# Designing a minibinder against a DUF4926 domain-containing protein

The target is a DUF4926 domain-containing protein from Cyanophyceae, or possibly one domain of it. The binding site spreads over several strands and their neighbouring loops and helical residues.

Target sequence: MNSFNLFDTVKTIEAIFLANGDIASSDTIGVIVDIYNDGEAYEVELFGNWVEYNQEGKLIVSHSNSFNAFVETIAVITLYPQQINFVKPARETVGIRAQLLGILDELSKEKLNQVKDFAETLQ

Starting minibinder, 67 residues: METLDDFLDRYGISFRDFLEAYREGRRISEDGDAELLRDPRFRRAFLLRVLFQFFLFGRNPEDFEFR

In silico complex, binder last:
Amino acid sequence: MNSFNLFDTVKTIEAIFLANGDIASSDTIGVIVDIYNDGEAYEVELFGNWVEYNQEGKLIVSHSNSFNAFVETIAVITLYPQQINFVKPARETVGIRAQLLGILDELSKEKLNQVKDFAETLQ
Amino acid sequence: METLDDFLDRYGISFRDFLEAYREGRRISEDGDAELLRDPRFRRAFLLRVLFQFFLFGRNPEDFEFR
Repeated sequence: MNSFNLFDTVKTIEAIFLANGDIASSDTIGVIVDIYNDGEAYEVELFGNWVEYNQEGKLIVSHSNSFNAFVETIAVITLYPQQINFVKPARETVGIRAQLLGILDELSKEKLNQVKDFAETLQ
Repeated sequence: METLDDFLDRYGISFRDFLEAYREGRRISEDGDAELLRDPRFRRAFLLRVLFQFFLFGRNPEDFEFR
């Protein structure tokens, strides 16, 4: 069973039908933005093309090396573990906070209480 | 390699404030209307979302101009 953490980078392994009638192809890059029912499903932000605003304030296709470019979000959608594959862990993008969250999710309640006690000594 | 946590600490931005701004910046990007970026609050939220993308897609965060 696949397990993903908040802000892990993932990619789709099948075509995803979007609410607007468009289709996100397989291998669309996304990021986990929420976790439902202990990993039964995930809220995933799916990314599309590099874009930028033109002088009229409209979005046009751009490239990753343009100073004004950013990546469009084509959907935020609920996906199941079998619809996505892991790409890169959140600790490589977010850092230590994501690493700690992953550790805490694996701890027993007894160990979690020990971590809480230690953390209180640091305040 | 610098991460989002390092950048947020340098600019004094809490992770909670980042998350709230992230959601707002996503809404602006989805609407595609540049007029919302004239509001400094929405501009800041949008720019924080773009900063996060730099870490997601491996773009150099030193090229990012945060305002």

All structures and binding effects described here are computed predictions, not measurements. Each step makes replacements in the working design, the best binder so far, and they carry forward only if predicted binding improves.

## Step 1: L4I and Q53E

If we swap in L4I and Q53E, does the binder hold the target any differently?

Yes, it is predicted to lose some hold, so neither is kept. Binder L4, in helix 1, rests on target V94 and forms a backbone hydrogen bond with T93. Binder Q53, in helix 4, hydrogen-bonds to the backbone of target V71. The variant cannot be placed reliably, but glutamate lacks glutamine's hydrogen-bond donor, which may contribute.

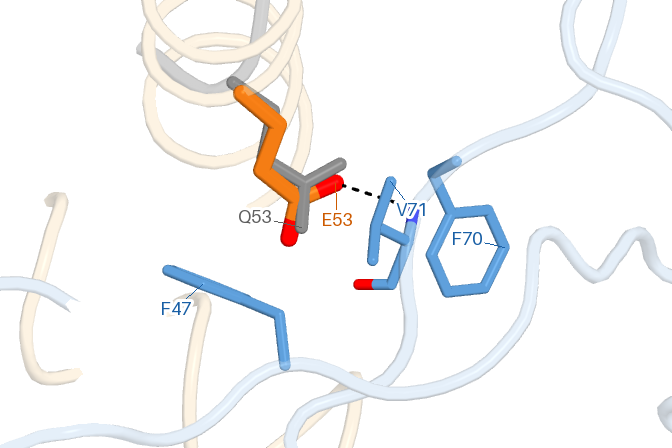
Q53E beside target F47, F70 and V71, with the old side chain gray, the new one orange and target residues blue. Throughout, dashed lines are the polar contacts of just the one model drawn; the text follows the consensus of the predictions, so the two can differ.

## Step 2: Y22L, D33N and F46Y

Do Y22L, D33N and F46Y make the binder bind better?

No, predicted binding is worse, and the working design stands. Binder Y22, in helix 2, hydrogen-bonds to target E45, which a leucine side chain cannot do. Binder loop residue D33 grazes target Y53, while F46, in helix 4, lies against target Y53 and F70. The new contacts are uncertain, so the missing Y22 hydroxyl is only one suspect.

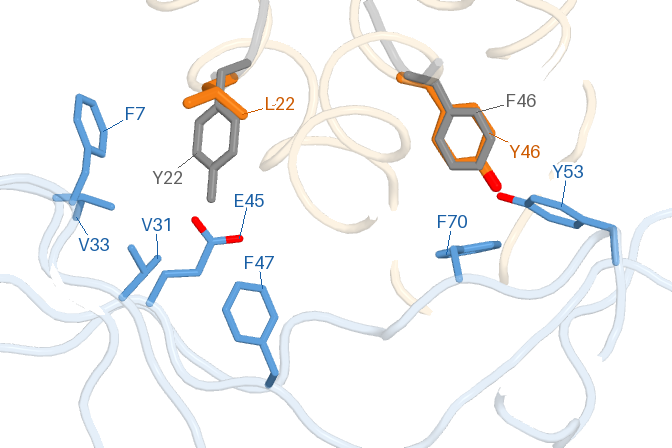
F46Y and Y22L near target F7, E45, Y53 and F70.

## Step 3: F52Q and Q53E

Does the variant with F52Q and Q53E outperform the working design?

No, it is predicted to underperform badly and is dropped. Binder F52, in helix 4, nestles against target F7 and V31. Polar glutamine probably suits that oily patch poorly, though no dependable pose emerges. Step 1 also included Q53E and lost less, which casts suspicion on F52Q without isolating it.

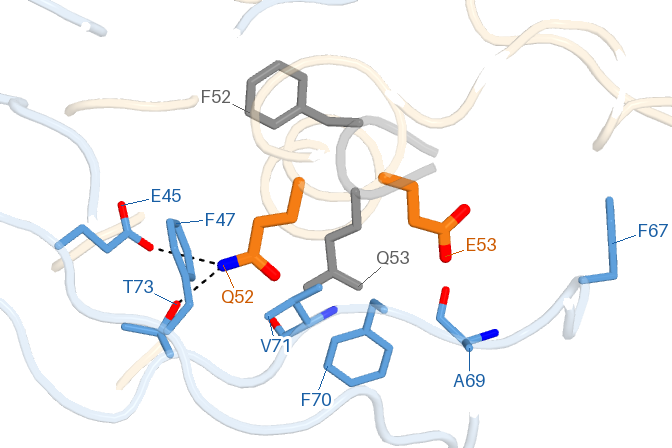
F52Q and Q53E near target E45, F47, F70 and V71.

## Step 4: D5L and F46Y

Do D5L and F46Y strengthen or weaken the complex?

They weaken it in the prediction and are set aside. Binder D5, in helix 1, forms a salt bridge with target R97 and hydrogen-bonds to the backbone of I96 and R97. Leucine's side chain can do neither, while F46Y adds a hydroxyl at an aromatic contact. Either could matter, and the variant's placement is unresolved.

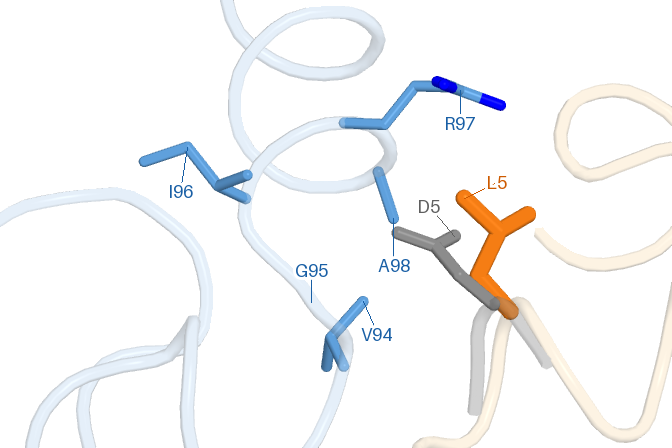
D5L beside target V94, G95, I96 and R97.

## Step 5: G32D and D33I

With G32D and D33I swapped in, does the binder's hold change?

Yes, the modelled hold loosens, so both are discarded. These binder loop residues brush target Y53, and G32 also skims target G57 and L59. Such light contacts do not explain the loss, and the new pose is uncertain. Glycine and aspartate often suit turns, so the loop's shape may suffer.

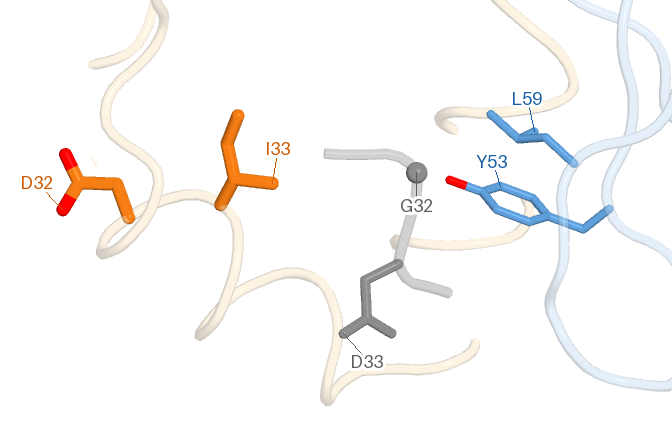
G32D and D33I near target Y53 and L59, with the variant laid onto the earlier design's pose.

## Step 6: I28M and Q53M

Does binding improve with I28M and Q53M?

No, it is predicted to fall, and neither carries forward. Binder I28, in helix 2, has no lasting contact with the target. Methionine at binder position 53 cannot reproduce glutamine's hydrogen bond to the target V71 backbone. That is a plausible cost, though there is no trustworthy pose to support it.

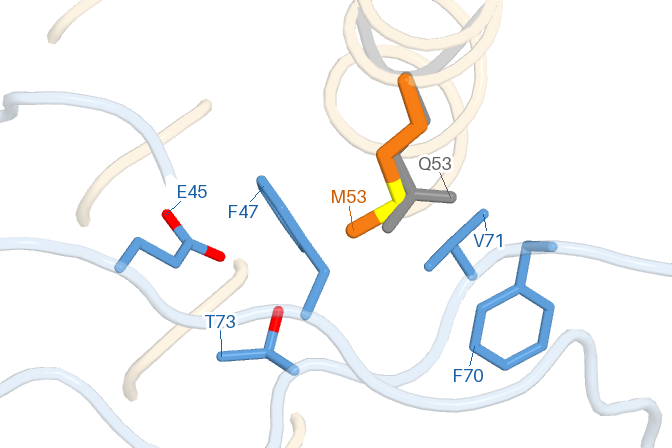
Q53M near target F47, F70, V71 and T73.

## Step 7: R26H and F46N

Does a binder carrying R26H and F46N outdo the working design?

No, its predicted binding is far worse, and it is rejected. Binder R26, in helix 2, lies along target E45 and V76, and histidine has less reach. Asparagine at binder position 46 removes the ring that meets target Y53 and F70. Both may leave gaps, although the variant has no clear bound position.

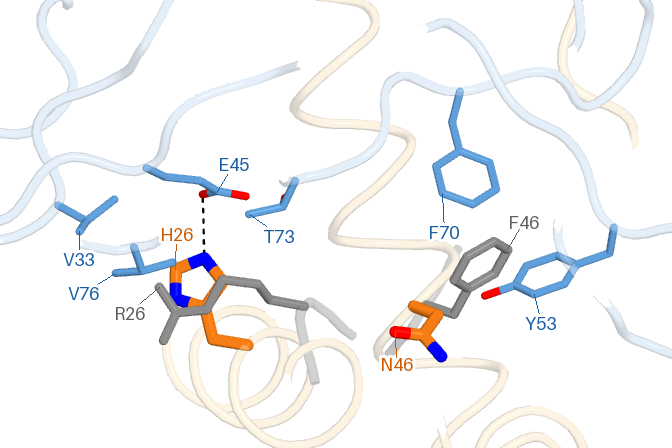
R26H and F46N near target E45, Y53, F70 and V76.

## Step 8: L4S, S29N and F57W

Is the complex stronger or weaker with L4S, S29N and F57W?

It is predicted to be weaker, so nothing changes. Binder F57, in helix 4, sits among target I29, F47, W50 and V71, where tryptophan may be too bulky. L4S removes a hydrophobic side chain from beside target V94, while binder S29, in helix 2, only grazes target T73. The new contacts are unknown, and the effects cannot be separated.

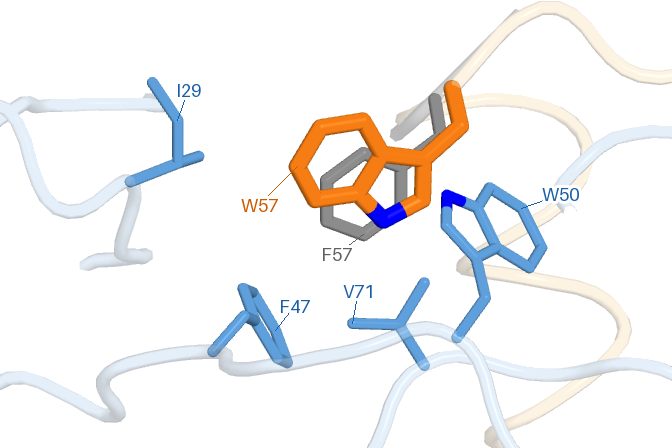
F57W among target I29, F47, W50 and V71.

## Step 9: D5E and F52K

If we introduce D5E and F52K, does the binder hold on differently?

Yes, it is predicted to hold far less well, and both are dropped. D5E keeps the charge that pairs with target R97 but lengthens the side chain. F52K puts a charge where a ring met target F7 and V31. No reliable pose results, but as in step 3, losing that hydrophobic contact is a likely cause.

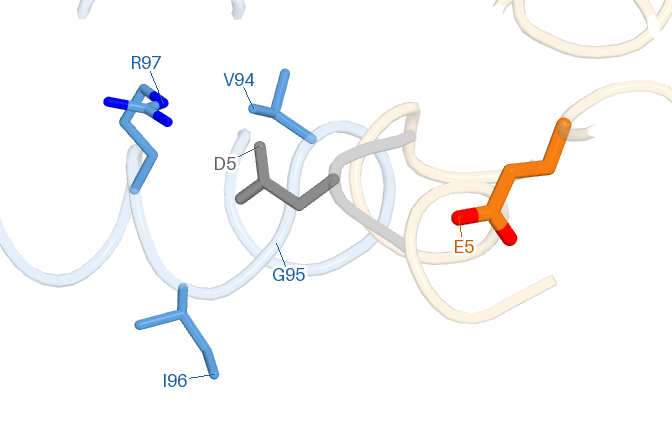
D5E near target V94, G95, I96 and R97, with the variant laid onto the earlier design's pose.

## Step 10: L19E and E62D

Do L19E and E62D make for better binding?

Yes, predicted binding goes up, and both join the working design. Binder position 19, in helix 2, touches target F7 as either leucine or glutamate, and loop position 62 has no steady target contact before or after.

The pose, however, shifts. Binder T3 leaves target G95, while binder L4 moves from target T93 and V94 to F7 and A90, forming a backbone hydrogen bond with A90. This new seating may underlie the gain, though the replaced residues' own contacts do not explain it.

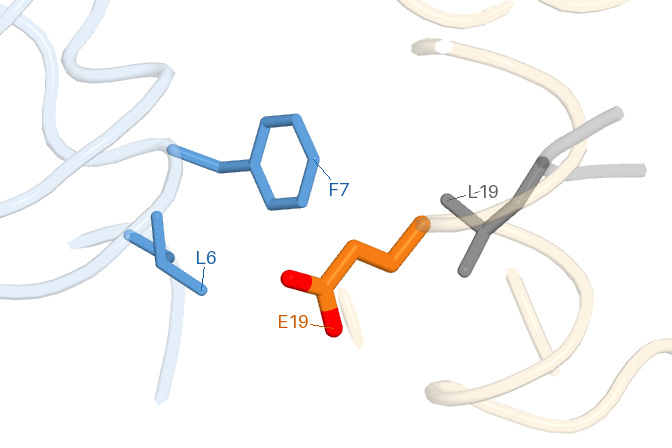
L19E beside target L6 and F7.

## Step 11: D5I and L37Y

Does the variant with D5I and L37Y outperform the new working design?

No, it underperforms in the prediction and is not kept. Binder D5 now forms a salt bridge with target R91 and touches L101. Isoleucine stays against R91 and gains a backbone hydrogen bond with target A90, but loses the charge pairing and the L101 contact. In helix 3, binder L37 leans on target Y53, whereas tyrosine finds no steady partner. These losses apparently outweigh new contacts at the binder's N-terminus.

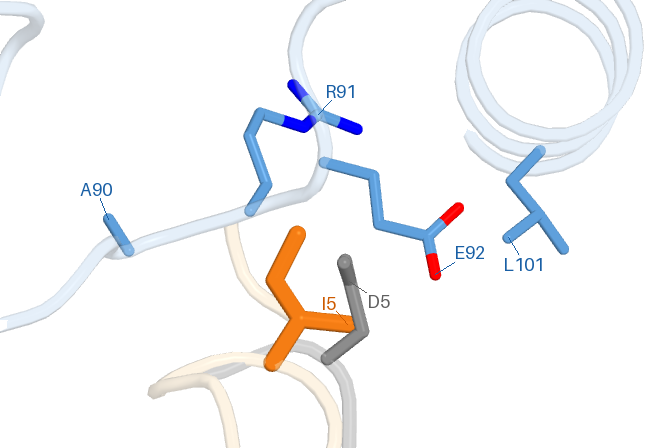
D5I near target A90, R91, E92 and L101.

## Step 12: F18L and F52M

Do F18L and F52M strengthen or weaken the complex?

They greatly weaken the modelled complex and are discarded. Binder F18, in helix 2, joins F52 against target F7. Both replacements remain hydrophobic, suggesting that this patch needs the size or flat shape of a ring as well. The variant's pose is uncertain, and neither replacement can be blamed alone.

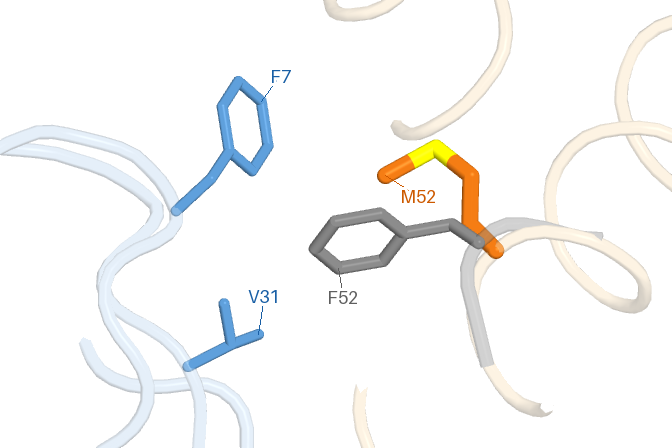
F52M beside target F7 and V31, with the variant laid onto the earlier design's pose.

## Step 13: S29A, E30L and F54A

If we swap in S29A, E30L and F54A, does the hold change?

Yes, the binder is predicted to hold on better, and all three carry forward. None of the old residues touched the target steadily. In helix 2, binder L30 now settles onto target A75 and V76, and A29 brushes target T73. Binder A54, in helix 4, still has no steady partner. Leucine covering a hydrophobic patch is the likeliest explanation, although contacts elsewhere also change.

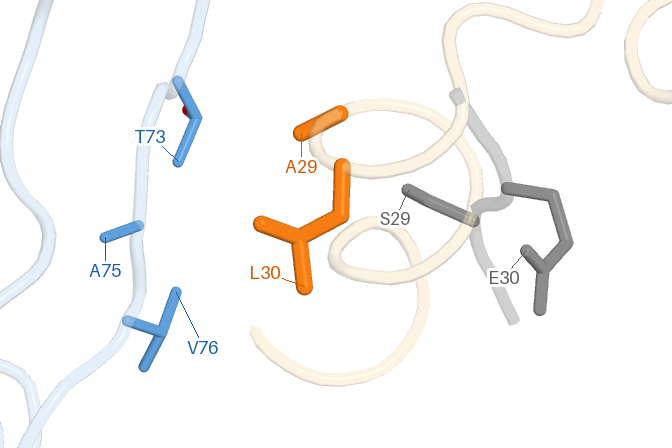
E30L and S29A near target T73, A75 and V76, with the old binder laid onto the new pose.

## Step 14: D6E and D31E

Does the binder bind better with D6E and D31E?

Yes, computed binding improves, and both are kept. Each lengthens an acidic side chain. In helix 1, binder E6 just reaches target R97, where D6 had no steady contact, so charge attraction may help. Position 31, in helix 2, still makes no lasting contact. Elsewhere, binder R23 regains a salt bridge with target D34, while other contacts come and go. The cause remains unclear.

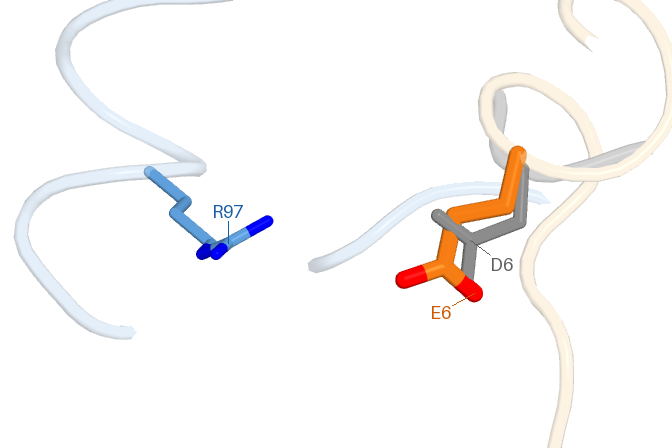
D6E beside target R97.

## Step 15: L4F, L30Y and F64Q

Does a binder with L4F, L30Y and F64Q surpass the working design?

No, it is predicted to fall far short and is dropped. Binder L4 fits against target F7 and A90, and L30 against target A75 and V76, where rings may crowd. F64Q removes a binder loop ring that rests on target N68 and F70. Any of these could contribute, as the variant cannot be positioned with confidence.

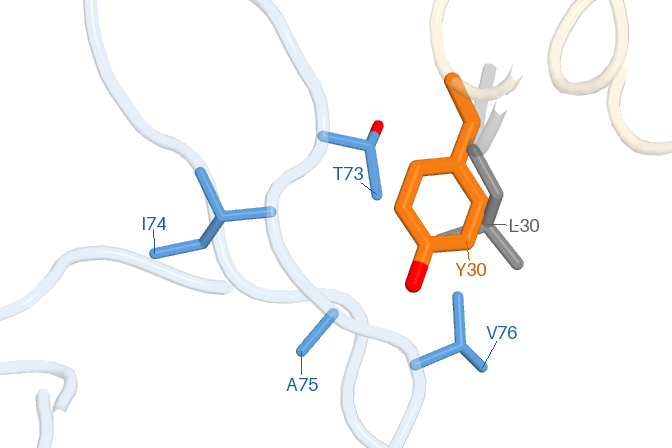
L30Y near target T73, I74, A75 and V76.

## Step 16: F15E, F55Q and L56Q

Do F15E, F55Q and L56Q tighten or loosen the complex?

They are predicted to loosen it greatly, so none is kept. In helix 2, binder F15 covers target L6, F7 and R91, whereas glutamate offers only a salt bridge to R91. In helix 4, F55Q gives up contact with target A90, and L56Q trades close packing against target T9, V31 and F47 for glancing contacts. Binder L30 also leaves its patch. New salt bridges seemingly cannot repay so much lost hydrophobic contact.

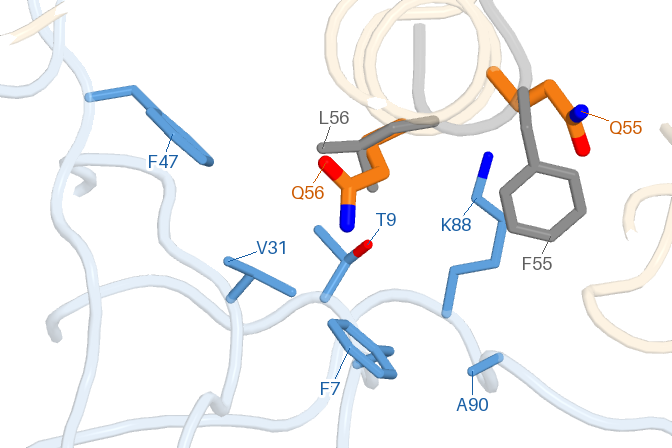
L56Q and F55Q near target T9, V31, F47, K88 and A90.

## What this target wants from a binder

The best design comes from step 14 and carries D6E, L19E, S29A, E30L, D31E, F54A and E62D. Its predicted binding is far better than the starting design's, and its interface is modelled with confidence.

Final sequence: METLDEFLDRYGISFRDFEEAYREGRRIALEGDAELLRDPRFRRAFLLRVLFQAFLFGRNPDDFEFR

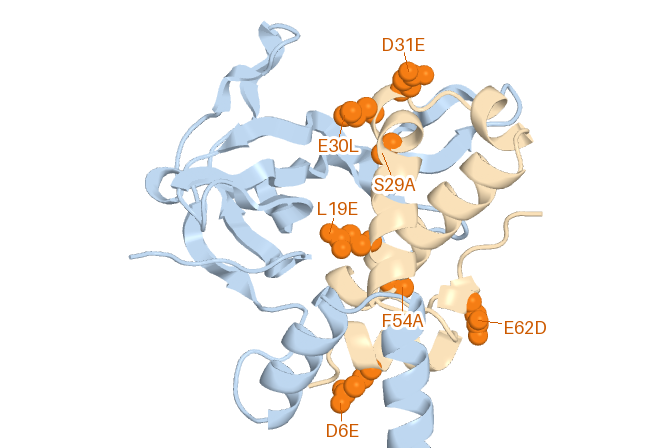
The whole final complex, with the target pale blue, the binder pale orange and side chains that differ from the start as orange spheres.

The predictions favor a hydrophobic centre: binder F15, F18 and F52 around target F7, L56 against target V31 and F47, and F57 beside target W50. Around it, they favor phenylalanine at binder positions 46 and 64, against target F70, and leucine at positions 4, 30 and 37.

The favored polar residues have specific partners: binder Q53 with the target V71 backbone, Y22 and R49 with target E45, and D5 with target R91. Because replacements always came in groups, and R49 was never varied, each individual preference is an inference.

The predictions argue against enlarging well-seated side chains, removing those polar pairings or replacing the binder's G32 and D33 together. Above all, they favor keeping the ring at binder position 52 and avoiding polar or charged substitutes for the central phenylalanines and L56.